Substitutions in a nanobody against a CID domain-containing protein

The target was a CID domain-containing protein from Mesangiospermae, possibly a single domain of it: MSTGFSAEIFVQKLAKLNIAQQSIETLSHWCIFHHRCCQEVVDIWNKDFHSAPQERKISLLYLANDIMQNSKKDGMRYIHEFLKVIAAALDDLFTNGDDFGRNVVKRLVRETYSCFYYLIL

The starting nanobody, numbered sequentially along its chain: QVQLQESGGGLVQAGGSLRLSCAVSGSDIIILLTDWYRQAPGKQRELVASLLRGMPGQYADSVKGRFTITRDNAKNTVYLQMNSLKPEDTAVYYCHAVVVSRSDLGVLRSYWGQGTQVTVSS

Predicted structure:
Amino acid sequence: MSTGFSAEIFVQKLAKLNIAQQSIETLSHWCIFHHRCCQEVVDIWNKDFHSAPQERKISLLYLANDIMQNSKKDGMRYIHEFLKVIAAALDDLFTNGDDFGRNVVKRLVRETYSCFYYLIL
Amino acid sequence: QVQLQESGGGLVQAGGSLRLSCAVSGSDIIILLTDWYRQAPGKQRELVASLLRGMPGQYADSVKGRFTITRDNAKNTVYLQMNSLKPEDTAVYYCHAVVVSRSDLGVLRSYWGQGTQVTVSS
């Protein structure tokens, strides 16, 4: 079955995103399937992030982490795109969030490092 | 402690060349990613070129074949070579870098330069 990427469909799927593991993983898998559109996916993700309240920012960060972790076996496309934006996103939640948001950032920093440590080697 | 300093902007005739530099100051850092963005008056800032450590450069379609992003690791400096310049390349160009400290490898940090003006006259 031939399917194309649609920014409108992605925006609709993002609107339904929540913190549940299945919600994160389902959307992550969809994004990875459309990896040729990774630049647009990450741009839409980033715009949504910066207009979102804290609970949604947390869900978006878990989504980004899941995409980076599970896409790296297929190449560096998503890691490259997310590295353009993820440091600022993590800093925003750490600086402007409550204790819960800051603890999420601390946890995600370790997981994010695992995606790029071999670029450092 | 990390600072980015752009240089190399200026006025140039159409068809000419400029080389922008972004010097990254700071000891004990590893640069993972460097980008060049540009913003023309009344327009949104757009990505021009991006260089992930160990990977080929990426370029916006509007500059492919004319611009080249490179890094000099000895000088901790990233360059944007801009050839065959056109009036539509006129903008403020911003350097952006994502780094980690060798003393704290788990923490990504993002830095922006203040921008350098490029003006291309016809």

All structures were models, and every effect on binding was predicted from them rather than measured.

Step 1. Changing Gly106 to Ser in the binder's CDR3 sent computed binding sharply down from the starting design. Serine, like glycine, only grazed the target's Val109 and Tyr113, while binder Met55 lost target Met76 and binder Val100 lost target Phe116. A small polar side chain probably offered little to this largely nonpolar patch. The starting design remained the running best.

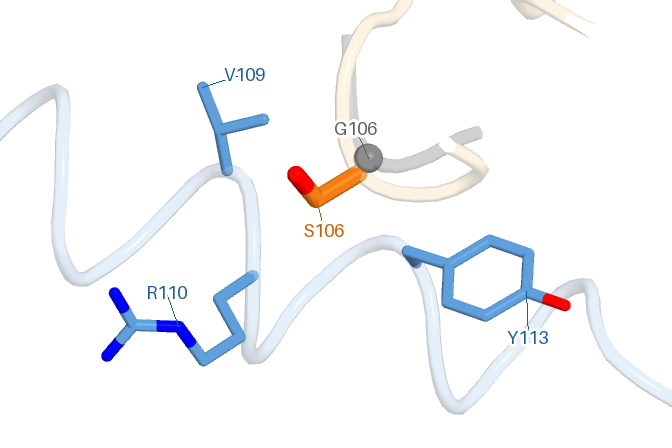
Gly106 to Ser near target Val109, Arg110 and Tyr113, with the old side chain gray, the new one orange and target residues blue. Here and below, any dashes link polar atoms that lie close in one sampled model; the text follows the consensus of the predictions, so the two can differ.

Step 2. Leu33 to Phe, in CDR1, was strongly disfavored by the calculation. Leucine had rested against Leu83 and Lys84 on a target helix, but the variant could not be placed reliably on the target. The rigid ring may have been too bulky for that space.

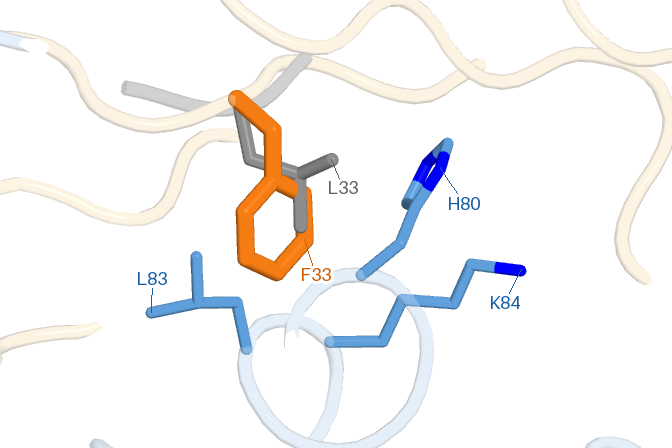
Leu33 to Phe, overlaid on the earlier design's pose, with target His80, Leu83 and Lys84.

Step 3. With Ser50 to Gly in CDR2, computed binding fell steeply. The serine had formed a hydrogen bond with the target's His80, which a glycine has no side chain to supply. No dependable complex emerged, suggesting that this bond helped to position the binder.

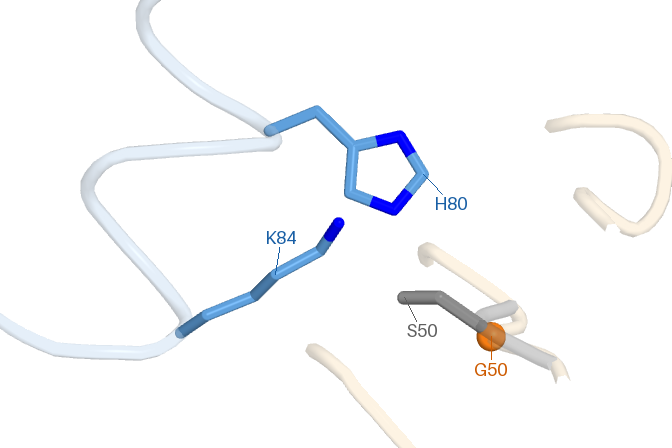
Ser50 to Gly, superimposed on the earlier design's pose, beside target His80 and Lys84.

Step 4. Ser50 to Asp was also heavily disfavored by the calculation. The binding arrangement became uncertain, even though aspartate can accept hydrogen bonds. Its larger, charged carboxylate was presumably a poor replacement for a neutral hydroxyl next to target His80.

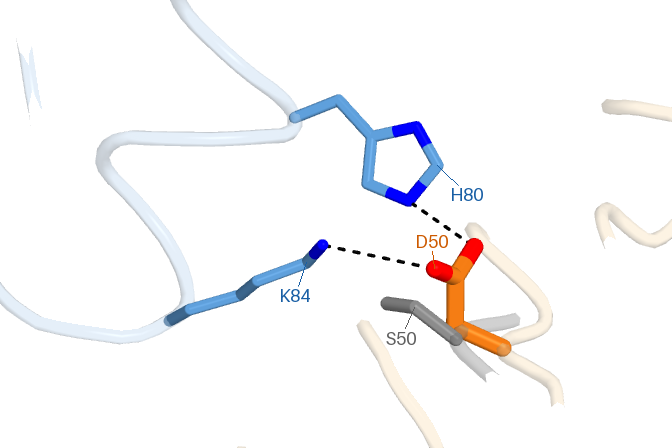
Ser50 to Asp, shown with target His80 and Lys84.

Step 5. Computed binding went up with Gly106 to Pro. Where glycine had made glancing contact, the proline ring lay against the target's Val109, Arg110 and Tyr113, although binder Val100 lost its contact with target Phe116. Proline supplies nonpolar surface and restricts the backbone, and either property could have helped CDR3 settle here. This variant became the running best.

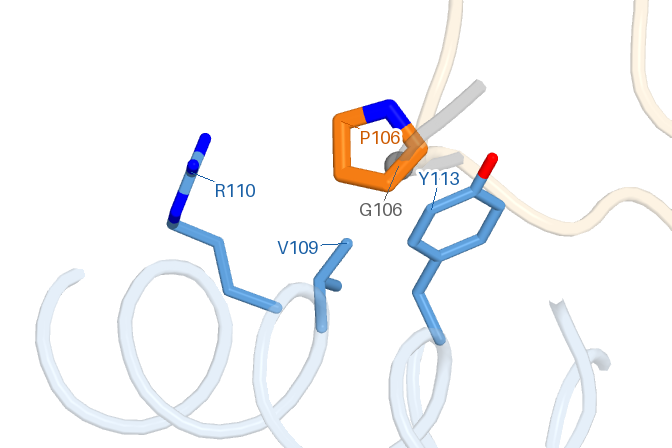
Gly106 to Pro alongside target Val109, Arg110 and Tyr113.

Step 6. Ser50 to Ala, made on the Pro106 design, lowered computed binding greatly. Alanine is essentially serine without the hydroxyl that bonded to target His80, and the model gave no trustworthy placement. Together with the glycine and aspartate results, this implied that the position needed a small, neutral hydrogen-bonding group.

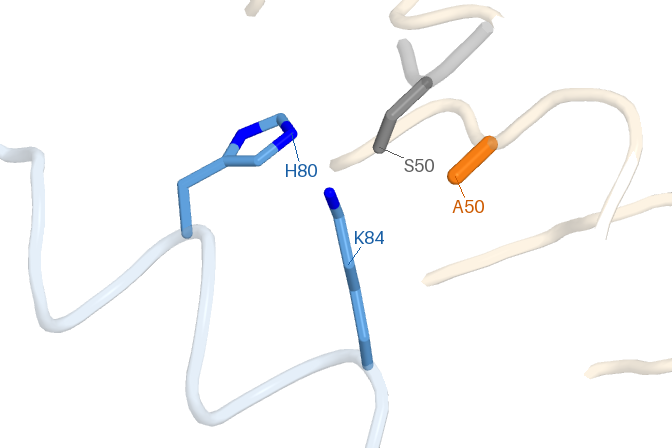
Ser50 to Ala, with His80 and Lys84 of the target.

Step 7. The calculation strongly disfavored Ser110 to Thr in the binder's CDR3. Serine had brushed the target's Ala87 and Ala88, whereas threonine brushed only Ala87, and binder framework residue Leu47 lost contact with target Lys84. These small changes did not readily explain so large an effect.

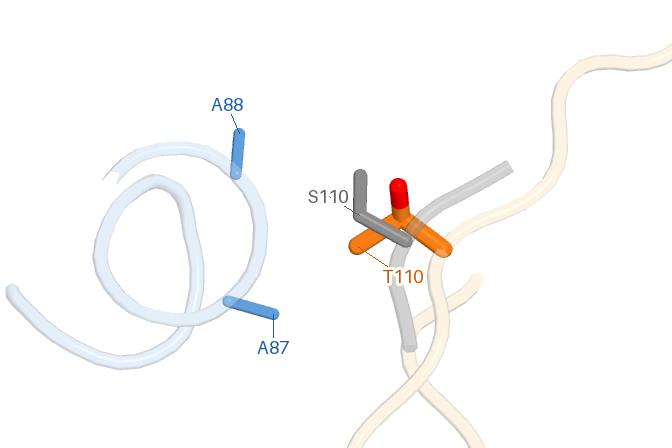
Ser110 to Thr near target Ala87 and Ala88.

Step 8. After Leu33 to Gln, computed binding dropped far below that of the running best. A polar amide replaced the hydrocarbon that had met target Leu83 and Lys84, and no credible binding geometry was found. Since phenylalanine had fared similarly, both the shape and the nonpolar character of leucine seemed to matter.

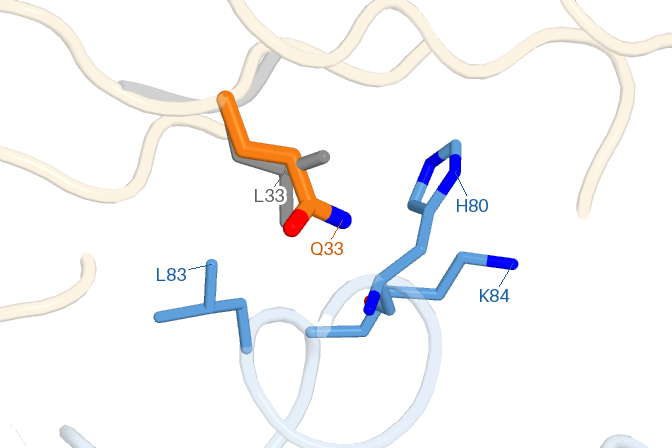
Leu33 to Gln, laid over the earlier design's pose, with target His80, Leu83 and Lys84.

Step 9. Arg53 to Ile, in CDR2, was disfavored by the calculation. Arginine had hydrogen-bonded to the backbone of the target's Leu119, while isoleucine made nonpolar contact with the same residue. That contact apparently did not make up for the lost bond.

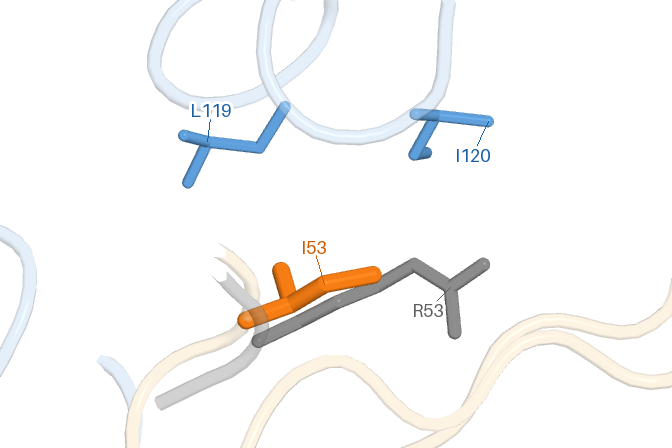
Arg53 to Ile beside target Leu119 and Ile120.

Step 10. Computed binding went a long way down with Arg53 to Tyr. The model no longer settled on a convincing complex. Tyrosine can donate a hydrogen bond, but its stiff ring probably could not approach the backbone of target Leu119 as the flexible arginine had.

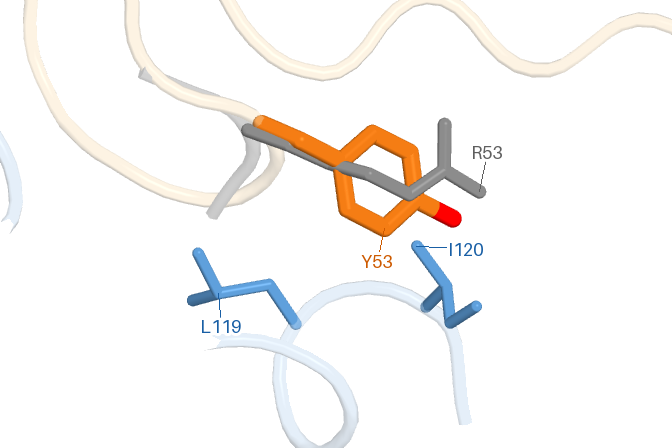
Arg53 to Tyr, placed on the earlier design's pose, with target Leu119 and Ile120.

Step 11. Val107 to Leu, in CDR3, was strongly favored by the calculation. Valine had hardly reached the target's Val109, and the longer leucine sat firmly against it. Elsewhere, binder Leu32 gained contact with target Leu83 and Leu119, and binder Asp35 with target Lys84, while binder Leu47 left Lys84 and binder Leu108 left Leu83. The benefit may therefore have come from both a closer hydrophobic fit and a wider resettling of the interface. The design carrying Pro106 and Leu107 became the running best.

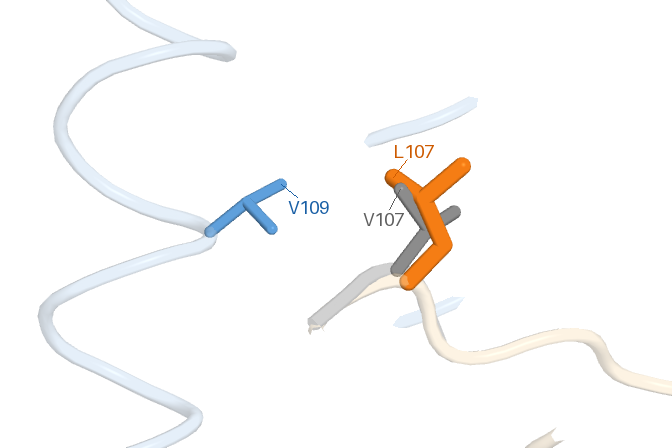
Val107 to Leu next to target Val109.

Step 12. A large fall in computed binding followed His96 to Trp in CDR3. Tryptophan leaned on the target's Lys84, which histidine had only skimmed. New contacts joined binder Leu32 to target Ile120 and binder Leu52 to target Met76, and binder Arg53 hydrogen-bonded to the Ile120 backbone. However, binder Leu32, Asp35 and Val100 lost target Leu119, Lys84 and Phe116, respectively. The bulky ring seemed to gain its own contact by disturbing a better overall fit.

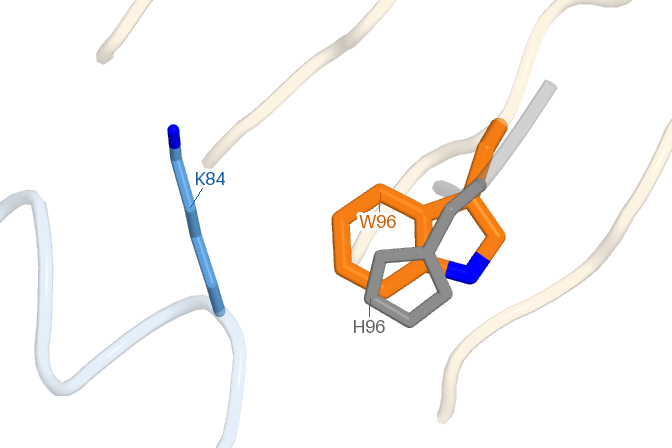
His96 to Trp, shown with target Lys84.

Step 13. Arg53 to Thr was markedly disfavored by the calculation. In the running best, arginine both bonded to the backbone of target Leu119 and lay along Ile120, whereas threonine scarcely met Leu119. Binder Leu32 shifted from Leu119 to Ile120, and binder Asp35 and Val100 lost target Lys84 and Phe116. Threonine was probably too short to use its hydroxyl in arginine's place.

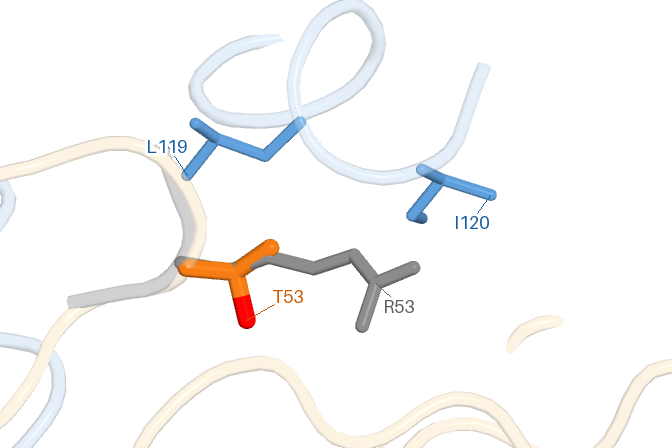
Arg53 to Thr near target Leu119 and Ile120.

Step 14. With Arg53 to Gly, computed binding went down severely. The side chain that had engaged target Leu119 and Ile120 was gone, and the binder's position could not be predicted with confidence. All the replacements tried here pointed to a need for both reach and hydrogen bonding.

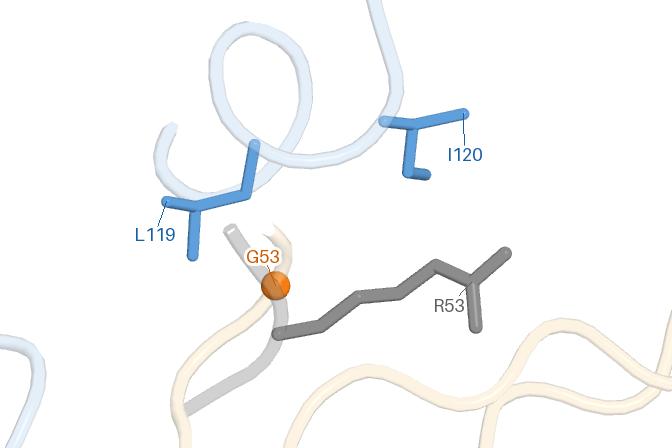
Arg53 to Gly, overlaid on the earlier design's pose, with target Leu119 and Ile120.

Step 15. The calculation disfavored Arg102 to Ile, in CDR3, by a wide margin. Arginine had lightly touched the target's Ile120, and isoleucine made no lasting contact with the target. Binder Leu47 regained target Lys84, but binder Asp35 lost it and binder Arg53 lost Ile120. An indirect effect on loop shape was possible, though the contacts left the cause unclear.

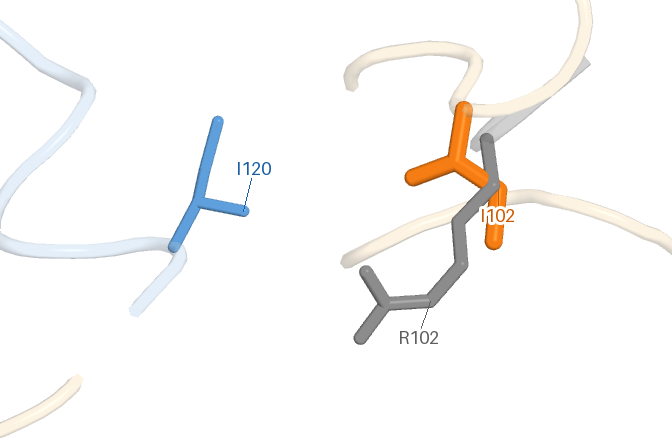
Arg102 to Ile, shown with target Ile120.

Step 16. Pro106 to Ser brought computed binding down. Proline's close fit against target Val109 and Tyr113 gave way to marginal contact, while binder Leu108 gained target Ala87 and binder Arg53 lost target Ile120. As in the first step, serine appeared ill suited to this patch, and the running best kept its proline.

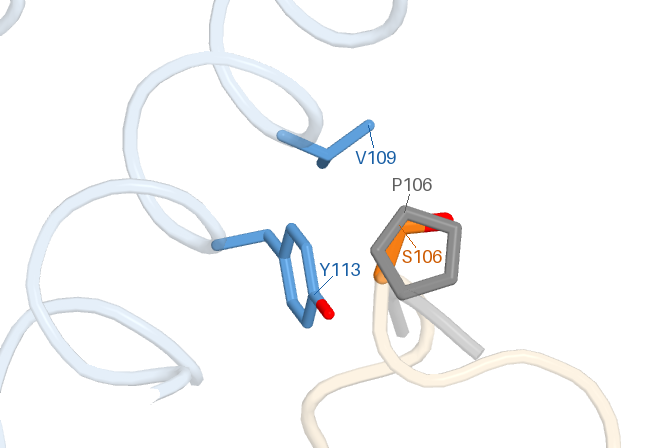
Pro106 to Ser beside target Val109 and Tyr113.

The best design overall carried Gly106 to Pro and Val107 to Leu. It had a confidently modelled interface, and its computed binding was far above that of the starting nanobody.

Its sequence was: QVQLQESGGGLVQAGGSLRLSCAVSGSDIIILLTDWYRQAPGKQRELVASLLRGMPGQYADSVKGRFTITRDNAKNTVYLQMNSLKPEDTAVYYCHAVVVSRSDLPLLRSYWGQGTQVTVSS

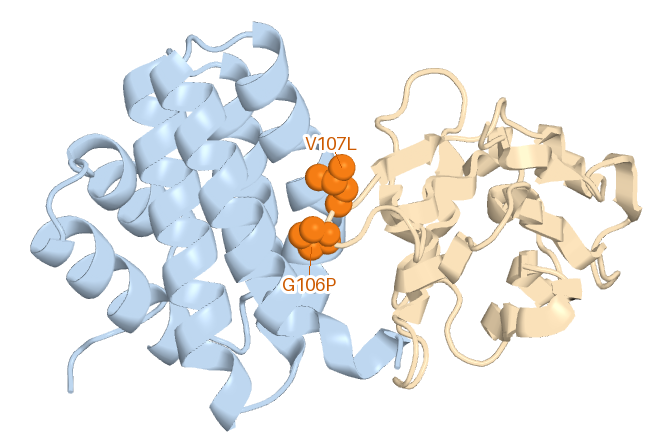
The whole final complex, with the target pale blue, the binder pale orange and the side chains that differ from the start as orange spheres.

The predictions favored a binder that covered the target's helical surface with well-fitted nonpolar side chains. In CDR3, Pro106 met target Val109 and Tyr113, Leu107 met Val109, and Val100 and Leu108 met Phe116. In CDR1, Leu33 lay against target His80, Leu83 and Lys84, Leu32 against Leu83, Phe116 and Leu119, and Ile30 against Ile120. Of these binder positions, substitutions tested only 33, 106 and 107, favoring leucine, proline and leucine, respectively.

The predictions also favored keeping the hydrogen bonds from CDR2: a small hydroxyl at binder position 50 for target His80, and a long, flexible arginine at 53 for the backbone of target Leu119. Binder Gln58 bonded to His80 as well, and binder Asp35, Leu52 and Met55 added contacts, but these residues were never varied.

The changes to avoid, by these predictions, were an aromatic or polar replacement at binder position 33, loss of the Ser50 hydroxyl, a shorter or stiffer side chain at 53, tryptophan at 96 and serine at 106. Binder Arg102 and Ser110 were also better retained, despite their faint contact with the target.